# Mutating an antibody Fv against a Bacteroidota HEAT repeat protein

The starting design was an antibody Fv, a paired heavy chain (HC) and light chain (LC), with no reliably predicted placement on its target, a HEAT repeat domain-containing protein from Bacteroidota.

Target: MKEQLDAIKKLLFDSCRATADYAVDLLLKKPELLAGFETLAFSDNYPFDMRSSNVIEKADEIKHGFAADMIPRIVQHLTLFKSDGPRRQFLRMLARYVHEIDEDYTGILYDACFEFACDPAQPVAVRHNALLVIGKLCVRYPDLKNEIYSALELRSNDEHGPFGAWLKAFLVADHGNVAKK

Starting design: VH: DVQLQESGPSLVKPSQTLSLTCSVTGDSITSQSWSWIRKFPGNRLEYMGYVTTRGRTKYNPSLKSRISITRDTSKNQYYLDLNSVTTEDTATYYCANKRGSYWGQGTLVTVSA VL: DIVLTQSPATLSVTPGNSVSLSCRASQSVEGYLHWYQQKSHESPRLLIKYVDNSLSGIPSRFRGRGRGTRFRLSINSVETEDFGMYFCQQRFGFPYTFGGGTKLEIK

Predicted starting complex, target first:
Amino acid sequence: MKEQLDAIKKLLFDSCRATADYAVDLLLKKPELLAGFETLAFSDNYPFDMRSSNVIEKADEIKHGFAADMIPRIVQHLTLFKSDGPRRQFLRMLARYVHEIDEDYTGILYDACFEFACDPAQPVAVRHNALLVIGKLCVRYPDLKNEIYSALELRSNDEHGPFGAWLKAFLVADHGNVAKK
Amino acid sequence: DVQLQESGPSLVKPSQTLSLTCSVTGDSITSQSWSWIRKFPGNRLEYMGYVTTRGRTKYNPSLKSRISITRDTSKNQYYLDLNSVTTEDTATYYCANKRGSYWGQGTLVTVSA
Amino acid sequence: DIVLTQSPATLSVTPGNSVSLSCRASQSVEGYLHWYQQKSHESPRLLIKYVDNSLSGIPSRFRGRGRGTRFRLSINSVETEDFGMYFCQQRFGFPYTFGGGTKLEIK
């Protein structure tokens, strides 16, 4: 494990796109490396926590389901990450799984996402990804939509700039029902 | 490596309760969600329900209040009880994890007078 | 319940030839569609998750594709070990449901 972690850190020597793309390709070819990337992503060891979470999220975007076994650990740790990078990337990943996350975790996920979306101290990317997850939760739990929207509207009164615009767009959007089927 | 093994009676009389045990080795039963699935004669599969890591259950509405899935974490086992069975409940019963990557061997249960 | 309709019900093929199995959903299941293989006297085996993600150890001749309501499983250059039943499963909406299966048999 320690030797694998050191090798991954050497692989992730900068934040350039080419470095991340190479690591993503290697991880997809050698899935056994995921445990090491996960360890670094949860480590609060900047910049490797950010870089590892980015690689995990991109690998899962390319091969949907690749990191699905991490979902319970990610949801329970969302509020504990000290860096914005893992939070941003893992929220983006979680949005792809909202329909199948166990009921044990959907309340925890909602609470974390609501807090992030409504916290102006969070980076805009984290807040935006939290809203994306909330939108998917409203599709899964349509009976809760009006309550959730009312809570967001109450918290939005002082929002200005780009996030305020995104929040207004979120509140009028149809997050999963473009055509009846 | 995770392994699942069903056990229980192979013959049950109509109106009785069908009770099965799934023994799990290689993983804690509290580490993921576990399900029961059955296969009827004629190759129709039915997802019966699951129990979560915290013990919450979700049941196929087609089984209504007849189904109960429980677990015993000290034995690393989970259970299926299906009440008031009829011949229509004759099937091969499988335990599996919720995502379907691990399956038991299956056990045929015949409901017959 | 979301109904999955598989076609054909039976597919006879000479080893070495390629086949394609169809799964159609009664409503969109987005990408929450999975494929299982079940050989005689065995339990179902998950082959492909989330439309096109092969599990570890699955031969590359198995490929999934599709989205929404229409999905296919392709088997390029069928081998004798591939004969058996194939089921699609959706996990988009509970209760989760399976298709009726396609039997792949030697011609």
């Amino acid at each position: 494990m320690k030797e694998q972690l050191d090798a991954i850190k050497k692989l992730l020597f900068d934040s350039c796109r080419a470095t991340a793309d190479y690591a993503v390709d290697l991880l997809l070819k050698k899935p056994e490396l995921l445990a090491g990337f996960e360890t670094l992503a949860f480590s609060d060891n900047y910049p490797f926590d950010m870089r590892s979470s980015n690689v995990i999220e991109k690998a899962d975007e390319i091969k949907h389901g690749f990191a699905a076994d991490m979902i319970p650990r990610i949801v329970q740790h969302l509020t504990l990450f000290k860096s914005d990078g893992p939070r941003r990337q893992f929220l983006r990943m979680l949005a792809r799984y909202v329909h199948e996350i166990d009921e044990d975790y959907t309340g925890i996920l909602y609470d974390a996402c609501f807090e992030f979306a409504c916290d102006p101290a969070q980076p805009v990317a984290v807040r935006h990804n939290a809203l994306l997850v909330i939108g998917k939760l409203c599709v899964r739990y349509p009976d809760l939509k009006n309550e959730i929207y009312s809570a967001l509207e109450l918290r939005s009164n002082d929002e200005h700039g780009p996030f305020g615009a995104w929040l207004k767009a979120f509140l009028v959007a149809d997050h999963g029902n473009v055509a009846k089927k | 490596d995770v392994q699942l093994q069903e056990s229980g009676p192979s013959l049950v009389k109509p109106s009785q309760t069908l009770s099965l045990t799934c023994s799990v080795t290689g993983d804690s039963i509290t580490s993921q969600s576990w399900s029961w699935i059955r296969k009827f004669p004629g190759n129709r599969l039915e997802y019966m329900g699951y129990v979560t890591t915290r013990g919450r259950t979700k049941y196929n509405p087609s089984l209504k209040s007849r189904i109960s899935i429980t677990r015993d974490t000290s034995k690393n086992q989970y259970y299926l009880d299906l009440n008031s069975v009829t011949t229509e409940d004759t099937a091969t019963y499988y335990c599996a994890n919720k995502r379907g990557s691990y399956w038991g061997q299956g056990t045929l249960v015949t409901v017959s007078a | 319940d979301i109904v999955l309709t598989q076609s054909p019900a039976t597919l006879s093929v000479t080893p070495g030839n390629s086949v394609s199995l169809s799964c159609r959903a009664s409503q969109s299941v987005e990408g929450y569609l999975h494929w299982y293989q079940q050989k005689s006297h065995e339990s179902p085996r998950l082959l492909i998750k989330y439309v096109d993600n092969s599990l570890s150890g699955i031969p590359s001749r198995f490929r999934g594709r599709g989205r929404g309501t229409r999905f296919r499983l392709s088997i390029n250059s069928v081998e004798t070990e591939d004969f058996g039943m194939y089921f699609c499963q959706q996990r988009f909406g509970f209760p989760y449901t399976f298709g009726g299966g396609t039997k792949l048999e030697i011609k």

All structures and binding effects here, however plausible, were computed rather than measured. Each candidate was made from, and compared with, the best design so far, called the parent. Numbering runs sequentially along each chain rather than following an antibody scheme. Binder residues are marked HC or LC, and unmarked ones belong to the target.

## HC Thr53 to Ile, HC Arg99 to Asn, LC Tyr32 to Phe and LC Asn53 to Tyr

My read on this combination was a probable loss in affinity. The mutations spanned CDR-H2, H3, L1 and L2, but neither parent nor candidate docked convincingly, so contacts offered no explanation.

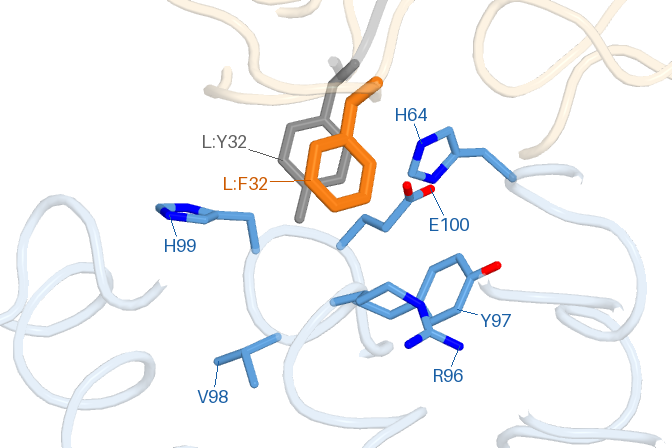
LC Tyr32 to Phe near Arg96, Tyr97, His99 and Glu100, with the old side chain gray, the new one orange and target residues blue. Dashes in these pictures mark polar contacts in a single prediction; the discussion ignores those that don't recur across predictions.

## HC Ser33 to Asp, HC Arg99 to Ile, LC Tyr50 to Lys and LC Phe92 to Tyr

With these mutations in place, predicted binding fell. They shifted charge in CDR-H1, H3 and L2 and added a hydroxyl in L3, leaving the placement uncertain.

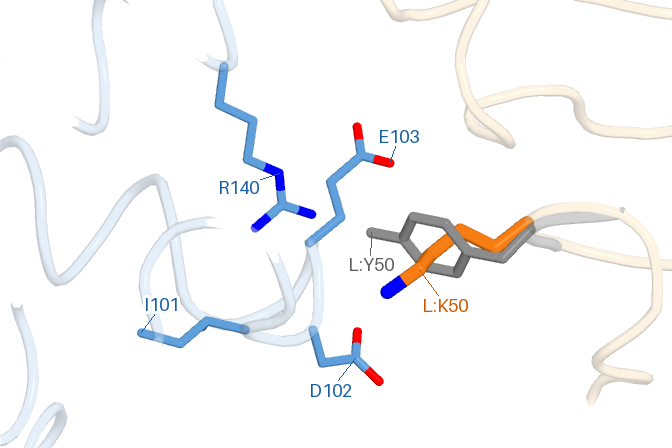
LC Tyr50 to Lys near Asp102, Glu103 and Arg140, with the parent overlaid on the candidate's pose.

## LC Asn53 to Asp

The LC Asp53 variant was predicted to bind the target worse. It turned a neutral CDR-L2 amide into an acid, with no dependable contacts to interpret.

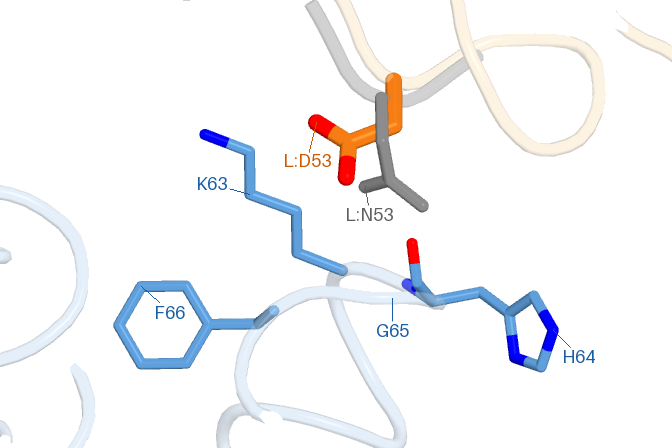
LC Asn53 to Asp beside Lys63, His64, Gly65 and Phe66.

## HC Ser33 to Arg, HC Thr53 to His, HC Arg99 to Lys and LC Tyr50 to Lys

Computed affinity following these mutations turned out lower. Extra positive charge in the loops did not settle the Fv onto a site, and no mutation could be singled out.

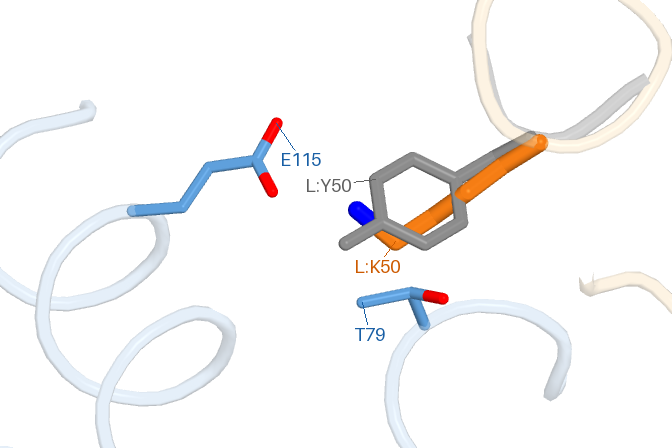
LC Tyr50 to Lys near Thr79 and Glu115, with the parent overlaid on the candidate's pose.

## LC Tyr50 to Thr

The predicted effect of LC Tyr50 to Thr on binding was unfavorable. CDR-L2 kept a hydroxyl but lost a ring, and the pose stayed unresolved. The starting design remained the parent.

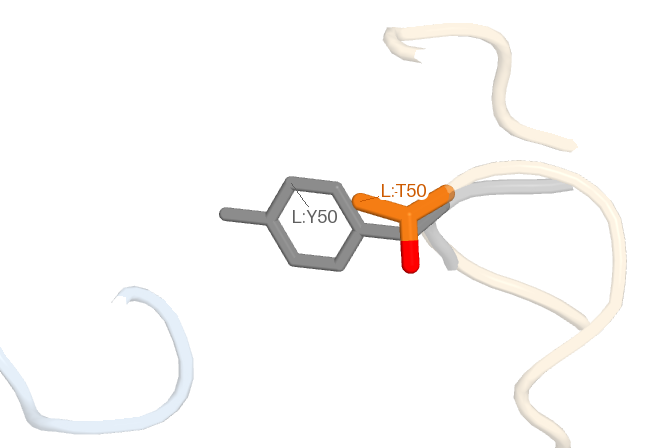
LC Tyr50 to Thr, with the parent overlaid on the candidate's pose and no target residue close enough to draw.

## LC Tyr32 to Ser

I read LC Tyr32 to Ser as a probable large gain in affinity. The Fv now had a credible pose, in which this CDR-L1 serine only grazed His99 and Glu100. So little contact suggests that the benefit came from removing an obstructing ring, which the earlier phenylalanine had retained. This candidate became the parent.

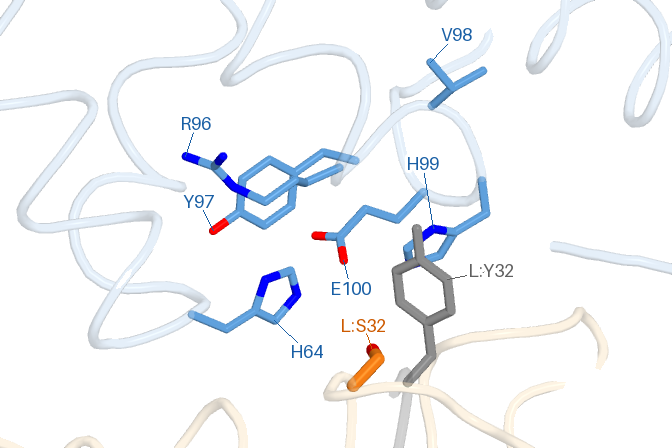
LC Tyr32 to Ser near Arg96, Tyr97, His99 and Glu100.

## HC Arg99 to Lys

With lysine at HC 99, predicted binding rose. Both the old and new CDR-H3 side chains formed a salt bridge with Asp69, while LC Ser32 gained a hydrogen bond to Glu100. The slimmer lysine may have let the Fv seat better without giving up the charge pair. It was carried forward.

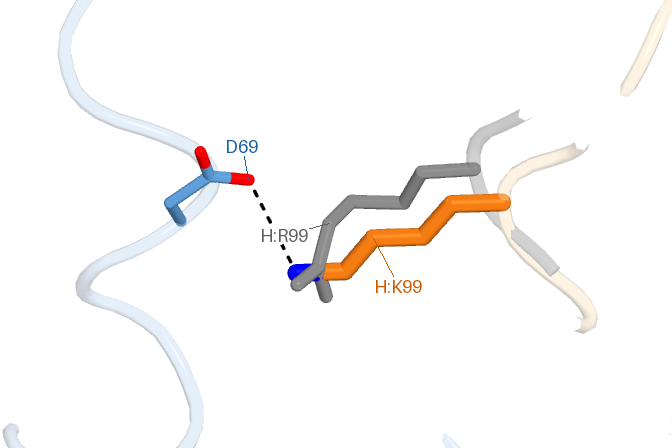
HC Arg99 to Lys beside Asp69.

## LC Tyr50 to Ile

The LC Ile50 variant was predicted to bind far worse. The tyrosine had lain against His64, Gly65, Ala68, Tyr97 and Glu100, hydrogen-bonding to the last. Isoleucine reached only His64 and Gly65, suggesting that this surface needed a broad ring with a polar tip.

Contacts shifted elsewhere too: HC Lys98 took up a salt bridge with Glu103 as HC Lys58 lost its own, and HC Arg54 lost a backbone hydrogen bond to Asp104. The tyrosine stayed.

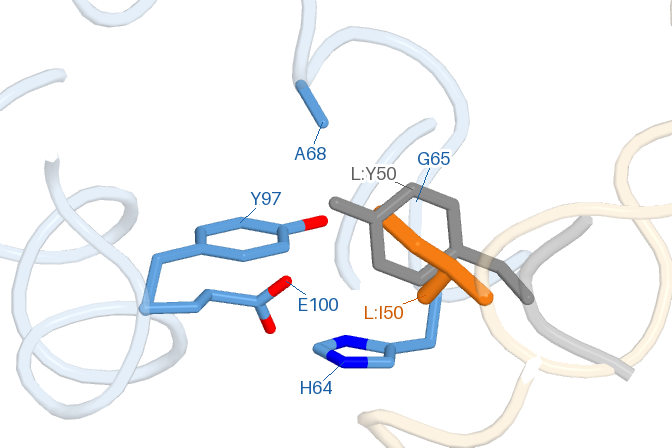
LC Tyr50 to Ile among His64, Gly65, Ala68, Tyr97 and Glu100.

## HC Arg56 to Lys

Modelled affinity following HC Arg56 to Lys turned out essentially unchanged. The CDR-H2 arginine had just brushed Glu103 and Asp104, whereas lysine rested against Glu103 and hydrogen-bonded to its backbone. Closer contact brought no clear benefit, so the parent stood.

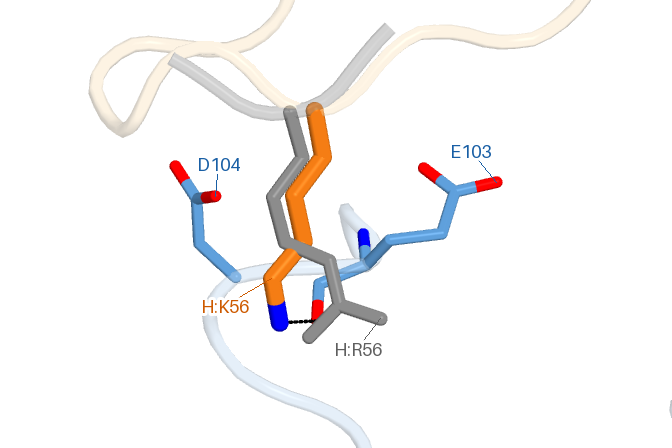
HC Arg56 to Lys beside Glu103 and Asp104.

## HC Tyr50 to Met, HC Thr53 to Asp, HC Lys98 to Ala and LC Tyr50 to His

The computed effect of this set on binding was strongly unfavorable, and the pose became unreliable. In the parent, HC Tyr50 had hydrogen-bonded to Glu103, HC Thr53 to Asp104 and LC Tyr50 to Glu100, while HC Lys98 had paired with Asp102. Removing such partners and adding an acid beside an acidic loop plausibly hurt, though the individual effects could not be separated.

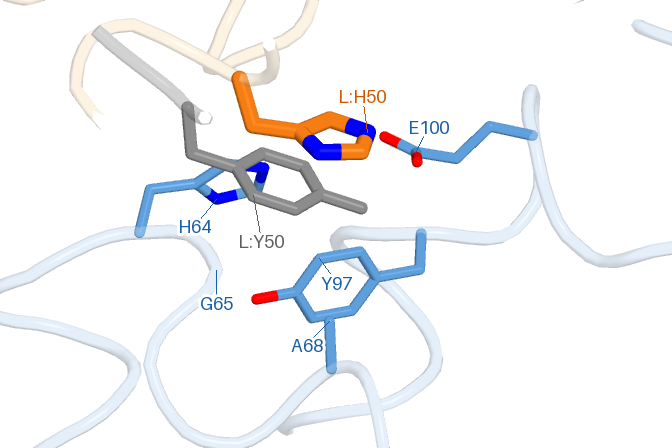
LC Tyr50 to His among His64, Gly65, Ala68, Tyr97 and Glu100.

## HC Lys58 to Arg

My read on HC Lys58 to Arg was probably no real difference in affinity. Either CDR-H2 side chain formed a salt bridge with Glu103 while sitting near the like-charged Arg140, so attraction and repulsion apparently stayed in similar balance. HC Arg56 gained packing against Glu103, but the parent was kept.

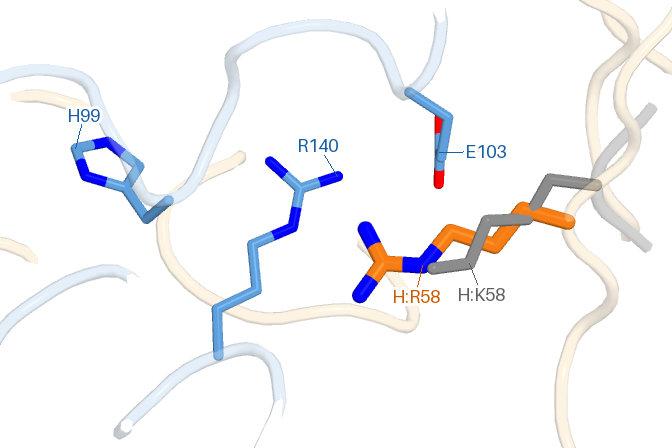
HC Lys58 to Arg near His99, Glu103 and Arg140.

## HC Thr53 to Ala, HC Arg56 to Lys, LC Asp52 to Ser and LC Phe92 to Tyr

With these four in place, predicted binding rose. HC Ala53 kept the backbone hydrogen bond to Asp104 but gave up the threonine's side-chain bond, and HC Lys56 again engaged Glu103. LC 52 still skimmed Lys63, LC 92 in CDR-L3 still leaned on His99, and LC Ser32 lost its bond to Glu100.

These contacts did not explain the gain, and HC Lys56 had been neutral alone. All four were carried forward together.

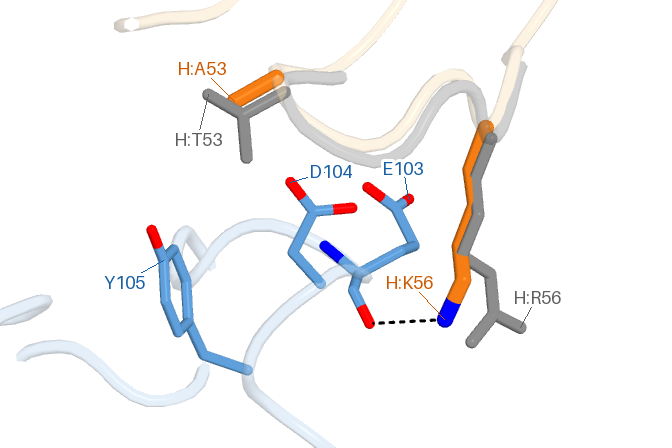
HC Arg56 to Lys and HC Thr53 to Ala near Glu103, Asp104 and Tyr105.

## HC Thr52 to Lys

The HC Lys52 variant was predicted to bind far worse, with no trustworthy pose. The CDR-H2 threonine had nestled against Asp104 and hydrogen-bonded to it. Lysine offered a complementary charge but was probably too long for that space, and it was dropped.

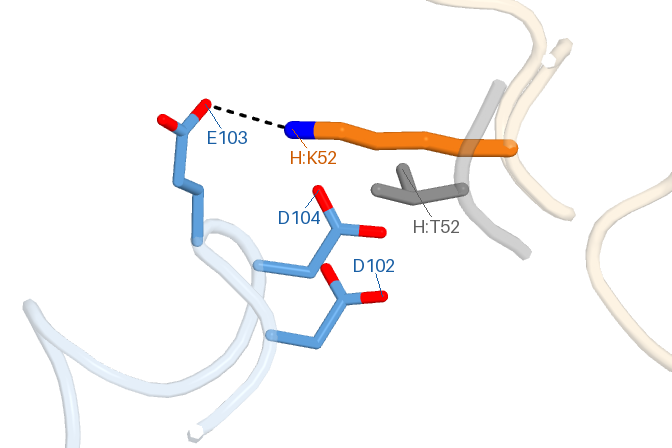
HC Thr52 to Lys beside Asp102, Glu103 and Asp104.

## HC Ser33 to Tyr, HC Tyr50 to His, HC Lys99 to Ser and LC Ser52 to His

Predicted affinity following these mutations turned out much lower, and the docking became uncertain. They replaced the partners of Asp102 (HC Ser33), Glu103 (HC Tyr50) and Asp69 (HC Lys99), along with a marginal neighbor of Lys63 (LC Ser52). Crowding or lost polar contacts could each have contributed.

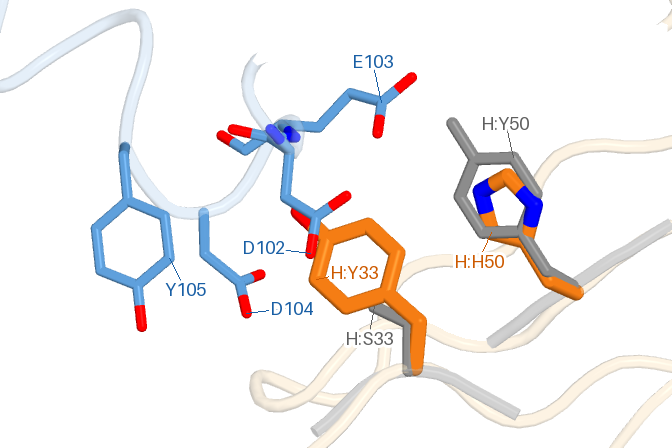
HC Ser33 to Tyr and HC Tyr50 to His near Asp102, Glu103 and Asp104, with the candidate overlaid on the parent's pose.

## LC Gly31 to Ser, LC Tyr50 to Lys, LC Ser52 to Tyr and LC Tyr92 to Phe

The modelled effect of this group on binding was strongly unfavorable, leaving no dependable pose. LC Gly31 and LC Ser52 had lightly touched His64 and Lys63, respectively, and LC Tyr92 had rested on His99. Given the isoleucine result, losing LC Tyr50 was a likely contributor, although this candidate did not isolate it.

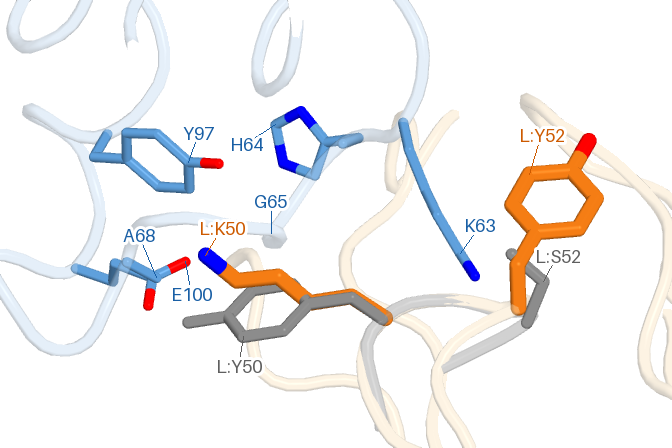
LC Tyr50 to Lys and LC Ser52 to Tyr near Lys63, His64, Tyr97 and Glu100, with the candidate overlaid on the parent's pose.

## LC Asn53 to Lys

I read LC Asn53 to Lys as a probable large loss in affinity. Asparagine had packed against Lys63 and hydrogen-bonded to the His64 backbone, whereas lysine bonded to the Phe66 backbone instead. New hydrogen bonds from LC Ser32 to His99 and Glu100 did not compensate. Since aspartate had also fared worse, albeit in an unplaced design, a compact neutral amide seemed to suit this position.

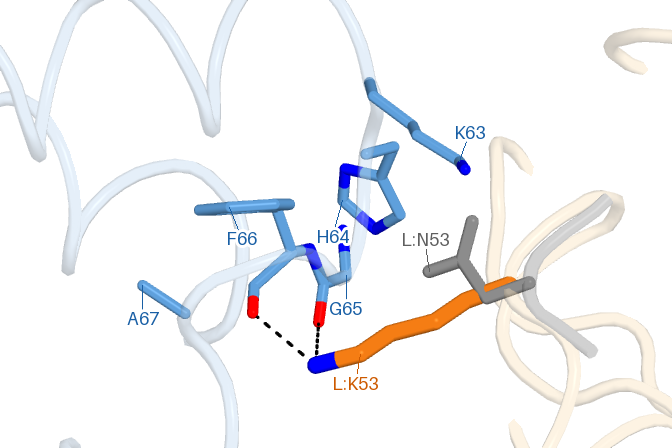
LC Asn53 to Lys beside Lys63, His64, Gly65 and Phe66.

## HC Lys56 to His

With histidine at HC 56, predicted binding stayed level. Packing against Glu103 persisted, while the hydrogen bond moved from the Glu103 backbone to Asp104. This looked like an even trade at a tolerant position, and the parent was retained.

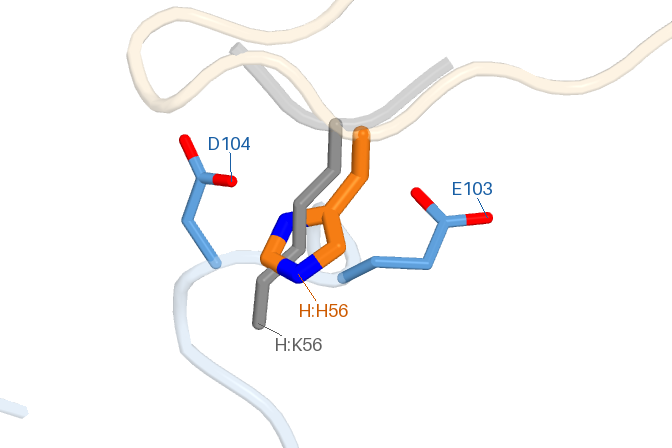
HC Lys56 to His beside Glu103 and Asp104.

## The resulting design

The best design combined HC Thr53 to Ala, HC Arg56 to Lys, HC Arg99 to Lys, LC Tyr32 to Ser, LC Asp52 to Ser and LC Phe92 to Tyr. It had a confidently modelled interface and far better predicted binding than the start.

Final design: VH: DVQLQESGPSLVKPSQTLSLTCSVTGDSITSQSWSWIRKFPGNRLEYMGYVTARGKTKYNPSLKSRISITRDTSKNQYYLDLNSVTTEDTATYYCANKKGSYWGQGTLVTVSA VL: DIVLTQSPATLSVTPGNSVSLSCRASQSVEGSLHWYQQKSHESPRLLIKYVSNSLSGIPSRFRGRGRGTRFRLSINSVETEDFGMYFCQQRYGFPYTFGGGTKLEIK

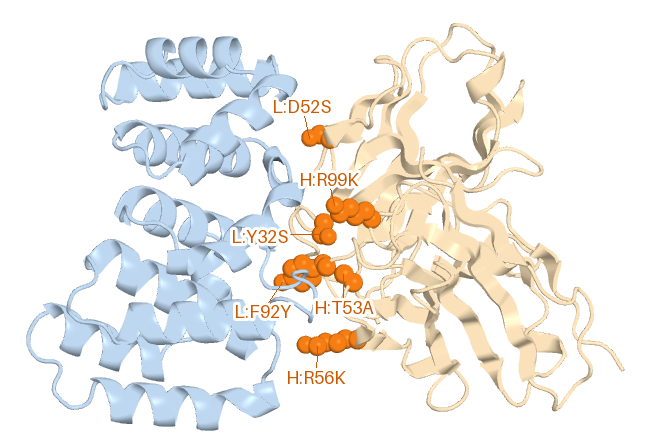
The final complex, with the target pale blue, the binder pale orange and side chains that differ from the start as orange spheres.

## What this target wants from a binder

The predictions favored hydrogen-bond donors and well-placed positive charges around the target's acidic loop. Asp102 was met by HC Ser33 and HC Lys98, and Glu103 by HC Tyr50, HC Lys56 and HC Lys58. Asp104 was held by HC Thr52 and through backbone hydrogen bonds with HC Ala53 and HC Arg54. The helical Asp69 paired with HC Lys99, preferred over arginine, and with framework LC Lys49.

On the light chain, the predictions favored a small residue at LC 32, tyrosine at LC 50 to span His64 and Tyr97 and bond to Glu100, and asparagine at LC 53. An aromatic ring at LC 92 covered His99. HC 56 tolerated arginine, lysine or histidine, and HC 58 either lysine or arginine.

The predictions argued against a bulky ring at LC 32, replacing LC Tyr50, charging LC 53, or stripping several partners from the acidic residues at once. Even beside an aspartate, lysine at HC 52 fared poorly, so a complementary charge appeared to help only where it also fitted.